# Designing a minibinder for a DUF3303 domain-containing protein

The surface this binder covers is a stretch of helix rich in arginine and lysine, with an exposed tyrosine among them and acidic residues nearby. It belongs to a DUF3303 domain-containing protein from the Bacteroidota/Chlorobiota group.

Target sequence: MTYMIIERYYRYKVKKLYQRLEVRGRQLPEGVTYINSWVDEGMSTCYQVMESESHEQLKAWMSQWKEFCEFEVIPVISSEEAKKRALQG

The binder has 72 residues and three helices, and starts as: MSAALIRRLIREYEEILPRTRRVLARFQRGGVPAADETAEDRRFAARFHDEADAREAIAFHESQLAELRRQQ

Structure prediction before any mutation:
Amino acid sequence: MTYMIIERYYRYKVKKLYQRLEVRGRQLPEGVTYINSWVDEGMSTCYQVMESESHEQLKAWMSQWKEFCEFEVIPVISSEEAKKRALQG
Amino acid sequence: MSAALIRRLIREYEEILPRTRRVLARFQRGGVPAADETAEDRRFAARFHDEADAREAIAFHESQLAELRRQQ
């Protein structure tokens, strides 16, 4: 399943976050895949798309990073899938 | 950095600084909440581990605000 993850940084920890990311990578568990992400120009919020086999695997990954940001997790579908659903009978 | 982005960031740091200073005061009172603490205040305070964490955040926010004001 595909998720939009909104990561609201604690600004004073952002440097440490990116230092850890550079040294260790994302440390994704099996069944969790990084797709892409974008960061607000003010460096406060990251909008990240991931695929995960379960919400529990995604939660486990997020717990490793909870000191750096708050998370909001939104299950998402493609615009193409949304179109199919909207036009169904 | 655009002038609009600089102004936005200044507002954000000006908003967060007094909230962070309240968190520091909370730790200095042994973690006892202020009489007027809201649920939102408590959620904000929960992001800080200890007094040193709050002090680090204040120092960072003050430094960034000063730098941004120089660019204005």

All structures and binding effects here are computed rather than measured, so they may be mistaken.

## The face opposite the target's basic helix

Can you tell whether four binder changes together compromise binding: F to V at position 44, H to E at 49, F to Y at 60 and H to S at 61? Of the old residues, only F60 has steady contacts, with target R11 and Y12.

They strengthen predicted binding, and all four are carried forward. V44 meets target Y12, S61 grazes it, and Y60 lies against target V14 and K15. E49 forms a salt bridge with target K16, though it sits near target E67. Binder R47 gains a hydrogen bond to target Y12 as binder D53 loses one. An added acid plausibly suits this basic surface, but no single change can take the credit.

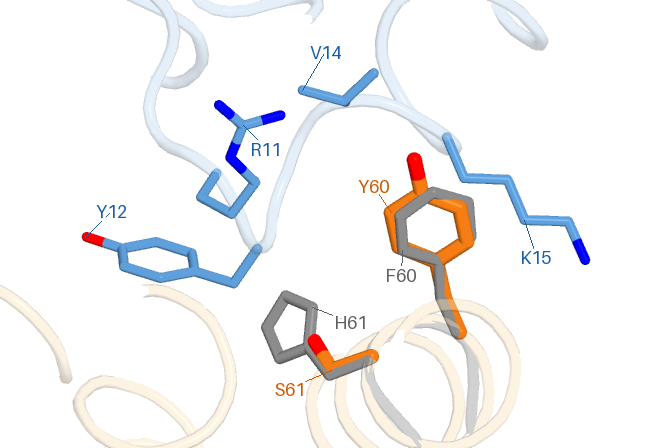
F to Y at 60 and H to S at 61 near target R11, Y12, V14 and K15, with the old binder laid onto the new pose (old side chains gray, new orange, target blue). The close-ups each come from a single predicted structure, whose polar contacts are dashed; the text follows the consensus of the predictions, so the two can differ.

Does combining L to T at position 9, D to Q at 53, Y to F at 60 and S to Y at 61 reduce binding? L9 touches target G42, D53 pairs with target K13 and K16, and Y60 and S61 sit as just described.

Yes, predicted binding falls sharply, and the candidate cannot be placed reliably. Losing the salt bridges of D53 may contribute.

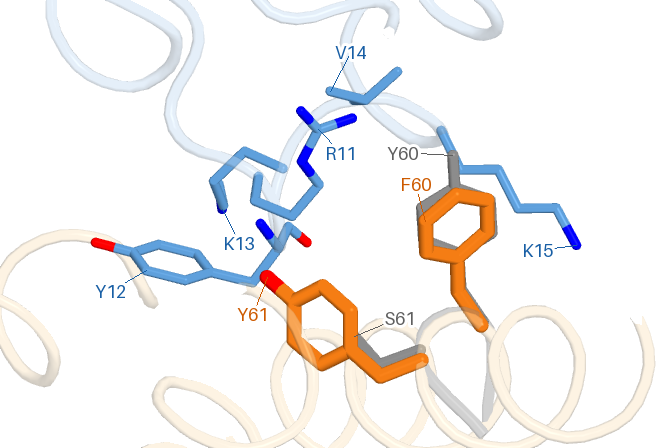
Y to F at 60 and S to Y at 61, laid onto the earlier pose beside target R11 through K15.

## Along the first helix

What is the expected outcome of L to I at position 9 alone? The leucine rests on target G42.

Probably improved binding, and this becomes the best design so far. I9 keeps that contact and adds target R11, against which binder E12 now also packs. Branching closer to the backbone may fill this space better.

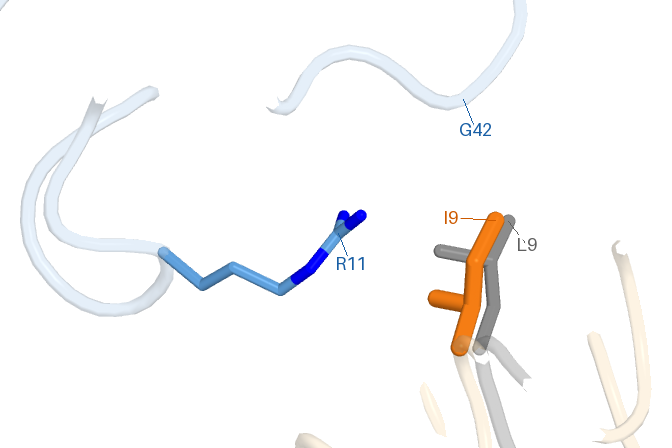
L to I at 9, with target R11 and G42.

Does A to E at position 4 tend to improve or spoil binding? The alanine has no lasting contact with the target.

It seems to do neither in the prediction, so A4 stays. The glutamate finds no steady partner either, which likely explains the indifference.

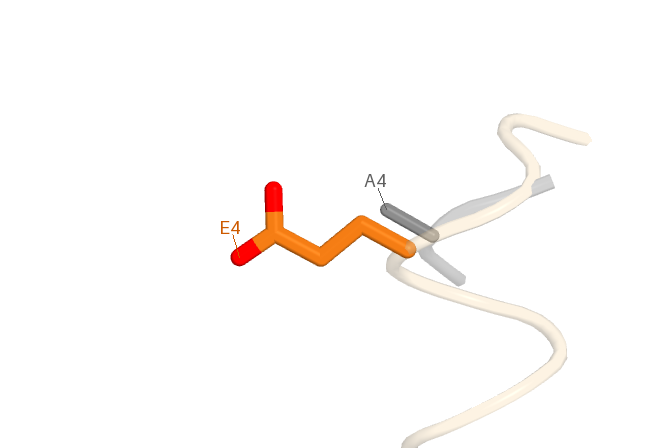
A to E at 4, with no target residue close enough to draw.

Would E to Q at position 12 compromise binding? Binder E12 lies against target R11 and forms a salt bridge with it.

Yes, predicted binding is weaker, and E12 stays. Glutamine still touches the arginine and hydrogen bonds to it, so the missing negative charge is the likely cost.

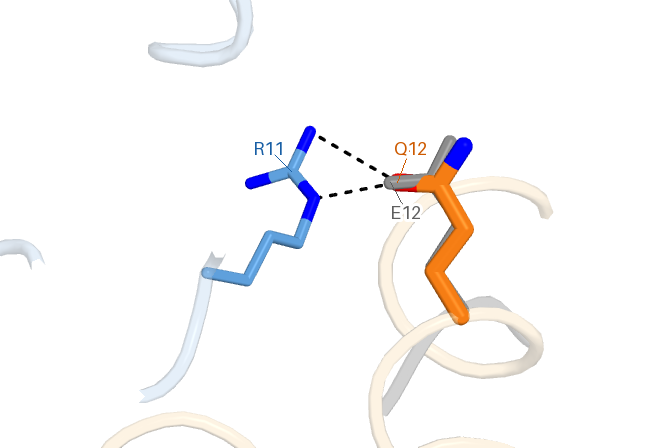
E to Q at 12, with target R11.

## Around the target's Y12

Does V to Y at position 44 reduce binding? This valine in the binder's second helix only brushes target Y12.

Yes, modelled binding drops greatly. The new ring packs against target Y12, but binder R47 loses its backbone hydrogen bond to target K13, and binder E49 its salt bridge to target K16. The added bulk may push these neighbours out of place.

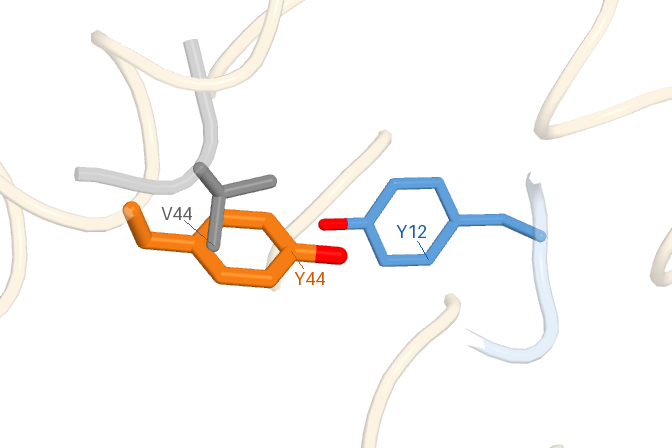
V to Y at 44, with target Y12.

What should we expect from A to F at position 57? The alanine, in the third helix, sits against target Y12.

Probably much diminished binding, with no dependable pose. A space that suits a methyl group may have no room for a ring.

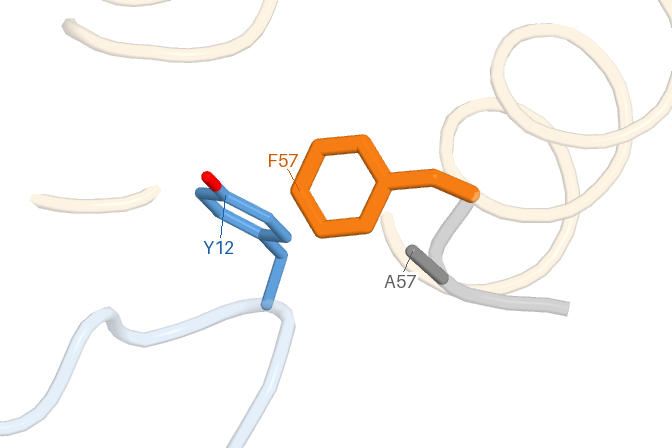
A to F at 57, with target Y12.

Is binding improved or spoiled by M to Y at position 1, Y to D at 13, Y to D at 60 and S to M at 61? M1 holds target E41, Y13 touches target R11, Y60 covers target V14 and K15, and S61 skims target Y12.

It is predicted to suffer badly, and no clear arrangement emerges. Acids might seem apt beside a basic surface, but they may fail to replace the packing of two aromatic rings.

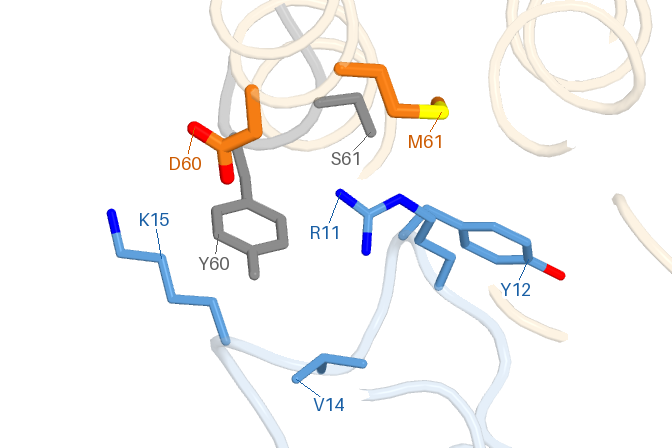
Y to D at 60 and S to M at 61, with target R11, Y12, V14 and K15.

Can you tell if V to A at position 44, F to H at 48, D to P at 53 and Y to I at 60 compromise binding? On the target, V44 grazes Y12, F48 contacts Y12 and K13, D53 pairs with K13 and K16, and Y60 meets V14 and K15.

They do, severely, in a prediction that leaves the binder's placement uncertain. Proline removes a charge and could distort the third helix, although the other changes may share the blame.

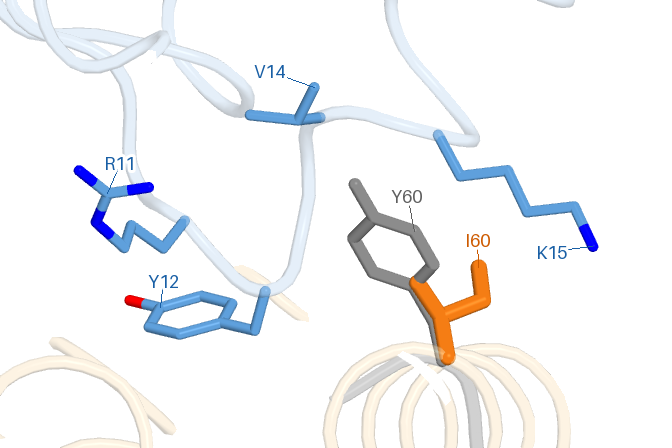
Y to I at 60, laid onto the earlier pose beside target R11, Y12, V14 and K15.

Does T to I at position 20 reduce binding? This threonine in the first helix scarcely reaches target Y12.

No, it increases predicted binding, and I20 joins the best design so far. Isoleucine packs against target Y12, probably giving the ring a better nonpolar neighbour. The gain comes even though binder R47 stops packing on that ring and binder Y60 leaves target V14.

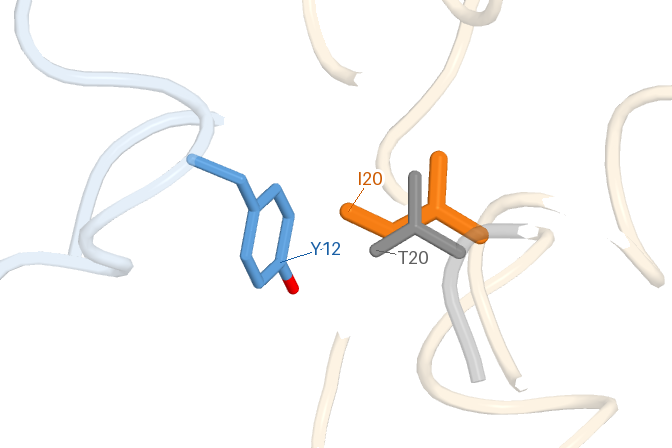
T to I at 20, with target Y12.

## The binder's loop and the surrounding helices

What is the expected effect of F to W at position 48? This loop phenylalanine lies against target Y12 and K13.

Probably far weaker binding. Tryptophan keeps both contacts, but target K16 loses its salt bridge with binder E49 and its packing with binder D53. The larger ring may shift the loop.

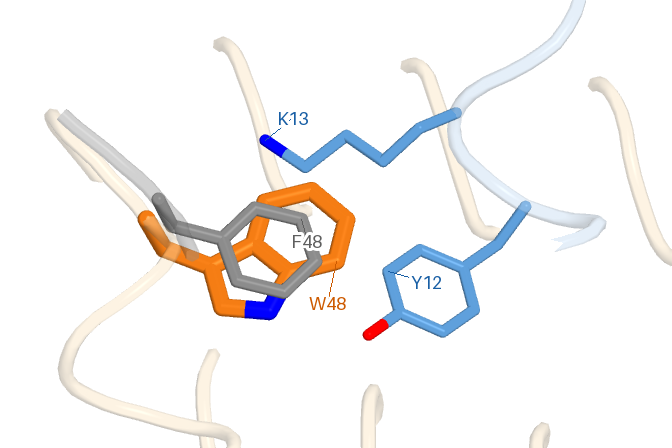
F to W at 48, with target Y12 and K13.

Does F to Y at position 48 tend to improve or spoil binding? It adds a hydroxyl to the same ring beside target Y12 and K13.

It spoils predicted binding markedly. There is no trustworthy pose to show why, but the site may lack room or a partner for the hydroxyl.

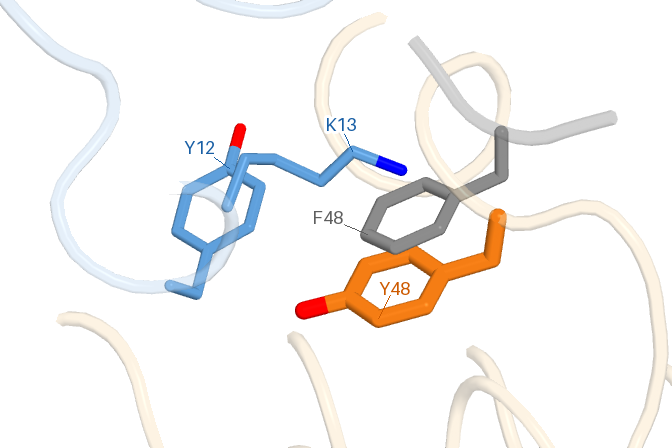
F to Y at 48, with target Y12 and K13.

Would I to Y at position 9, E to Q at 12, A to I at 57 and Y to Q at 60 compromise binding? On the target, I9 touches R11 and G42, E12 pairs with R11, A57 meets Y12, and Y60 now covers Y12 and K15.

Yes, computed binding declines. Y9 hydrogen bonds to target R11 and the backbone of target G42, and I57 reaches target K16. However, Q60 only skims the surface, and the salt bridges from binder position 12 to target R11 and from binder E49 to target K16 vanish. Those losses seem to outweigh the new contacts.

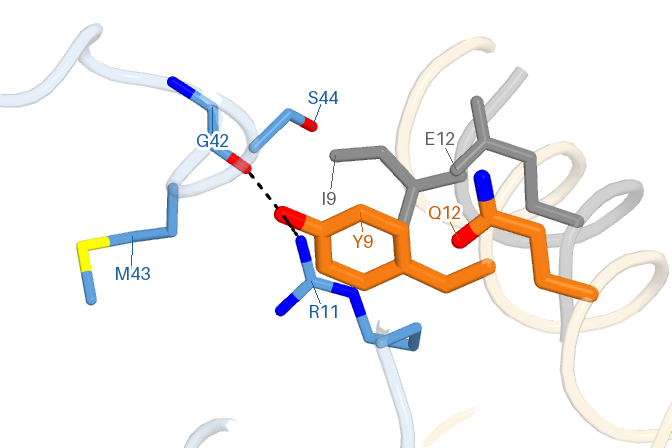
I to Y at 9 and E to Q at 12, with target R11, G42, M43 and S44.

Do I to V at position 16, I to W at 20, D to Q at 53 and A to Y at 57 reduce binding? I16, I20 and A57 all touch target Y12, while D53 bridges target K13 and K16.

Yes, predicted binding falls steeply, without a settled pose. Two large rings may crowd target Y12, and the lost charge could add to the harm.

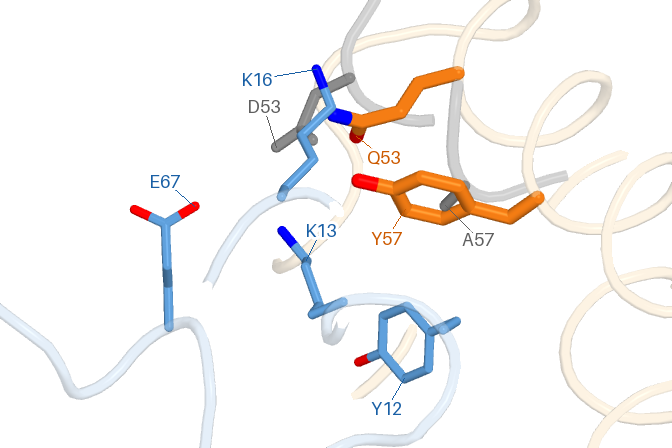
D to Q at 53 and A to Y at 57, with target Y12, K13, K16 and E67.

What outcome would you expect from F to S at position 48, which removes the ring touching target Y12 and K13?

Probably diminished binding, though the predicted loss is smaller than with tryptophan or tyrosine. Serine just grazes target K13, while binder V44 closes in on target Y12. A gap here may be easier to tolerate than an oversized ring.

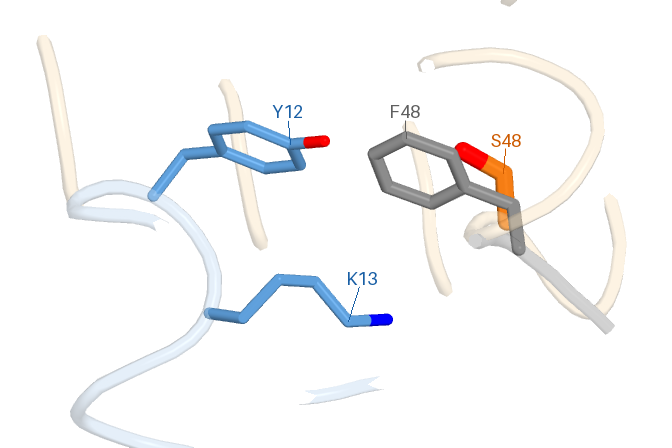
F to S at 48, with target Y12 and K13.

## The charged rim

Do M to R at position 1, F to Y at 48, D to E at 53 and Y to Q at 60 improve or spoil binding? On the target, M1 holds E41, F48 meets Y12 and K13, D53 pairs with K13 and K16, and Y60 touches Y12 and K15.

They greatly weaken modelled binding, leaving no convincing placement. Tyrosine at 48 is very damaging alone, so this candidate says little about the other changes.

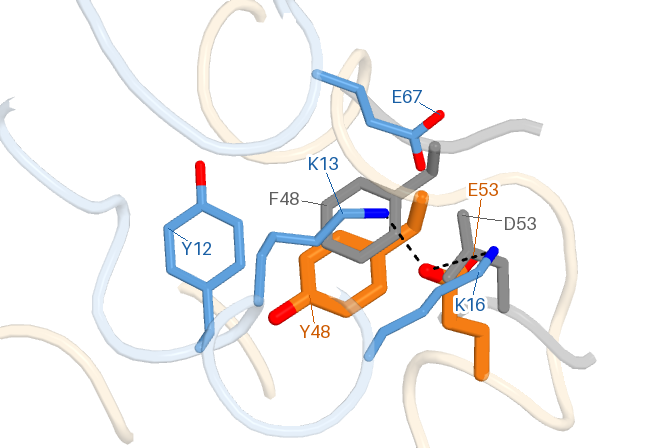
D to E at 53 and F to Y at 48, with target Y12, K13, K16 and E67.

Is binding compromised by I to S at position 9, I to L at 10, I to V at 16 and R to L at 47? I9 touches target R11 and G42, I10 has no steady partner, and I16 meets target Y12. R47 lies on target Y10, hydrogen bonds to target Y12 and K13, and pairs with target E70.

Yes, the predicted loss is large. L47 packs against target Y10 and Y12 and keeps the backbone bond to target K13, but cannot make arginine's salt bridge. S9 trades packing for a hydrogen bond to target R11, while contacts at 10 and 16 are unchanged. Positions 9 and 47 are therefore the likelier causes.

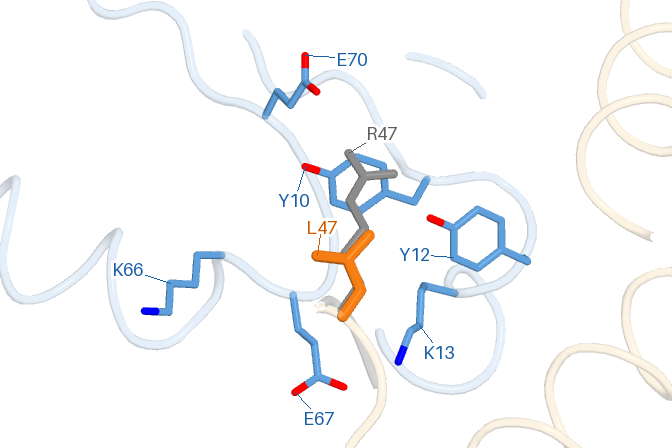
R to L at 47, with target Y10, Y12, K13, K66, E67 and E70.

Does combining I to N at position 9, I to L at 16, V to I at 44 and E to D at 49 reduce binding? I9 touches target R11 and G42, I16 meets target Y12, V44 brushes it, and E49 now pairs with target K16 and R20.

Yes, it greatly reduces predicted binding. L16 and I44 keep similar contacts, but N9 swaps packing for a hydrogen bond to target R11, and the shorter D49 retains target K16 while missing R20. Binder R47 also loses its bridge to target E70, and binder M1 its packing on target E41. These losses may add up.

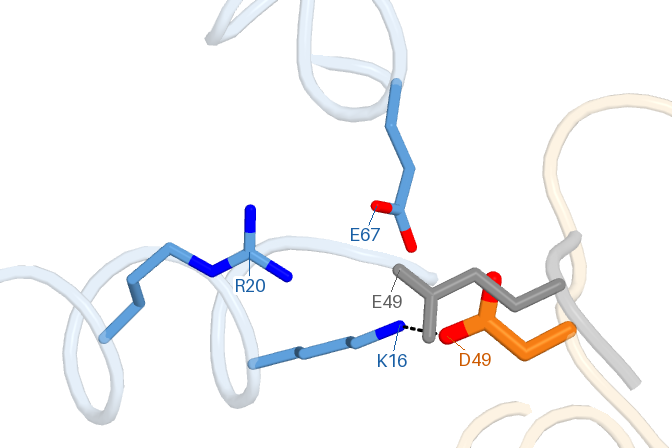
E to D at 49, with target K16, R20 and E67.

## What the target wants

The best design overall carries I9, I20, V44, E49, Y60 and S61. It is predicted to bind far better than the start, with a confidently modelled interface.

Its sequence: MSAALIRRIIREYEEILPRIRRVLARFQRGGVPAADETAEDRRVAARFEDEADAREAIAYSESQLAELRRQQ

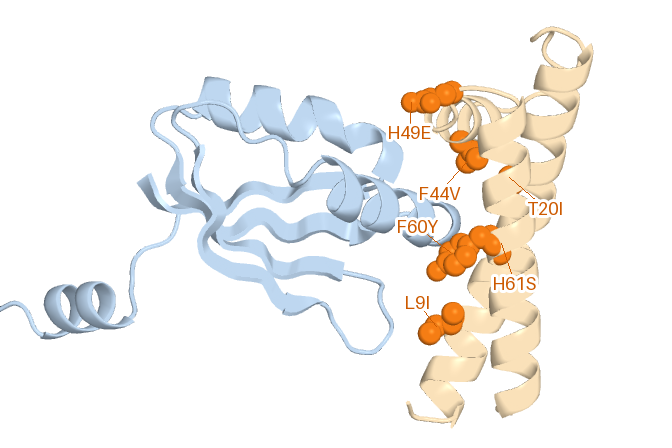
The whole final complex, with the target pale blue, the binder pale orange and side chains that differ from the start as orange spheres.

The predictions favor a snug, largely nonpolar cradle for target Y12, built from binder I16, I20, F48, A57 and Y60. Phenylalanine outperforms every alternative tried at 48, and modest side chains suit 44 and 57. Beside target R11, they favor isoleucine at binder position 9 and glutamate at 12, with binder Y13 alongside, while binder M1 and L5 cover target E41 and G42.

Around that core, the favored design matches charges: binder R47 with target E70, binder E49 with target K16 and R20, and binder D53 with target K13 and K16. These positions, like 16 and 60, change only in groups, so their individual worth is less certain.

The predictions argue against large rings at 44 and 57, resizing the ring at 48, and giving up salt bridges or close packing for new hydrogen bonds.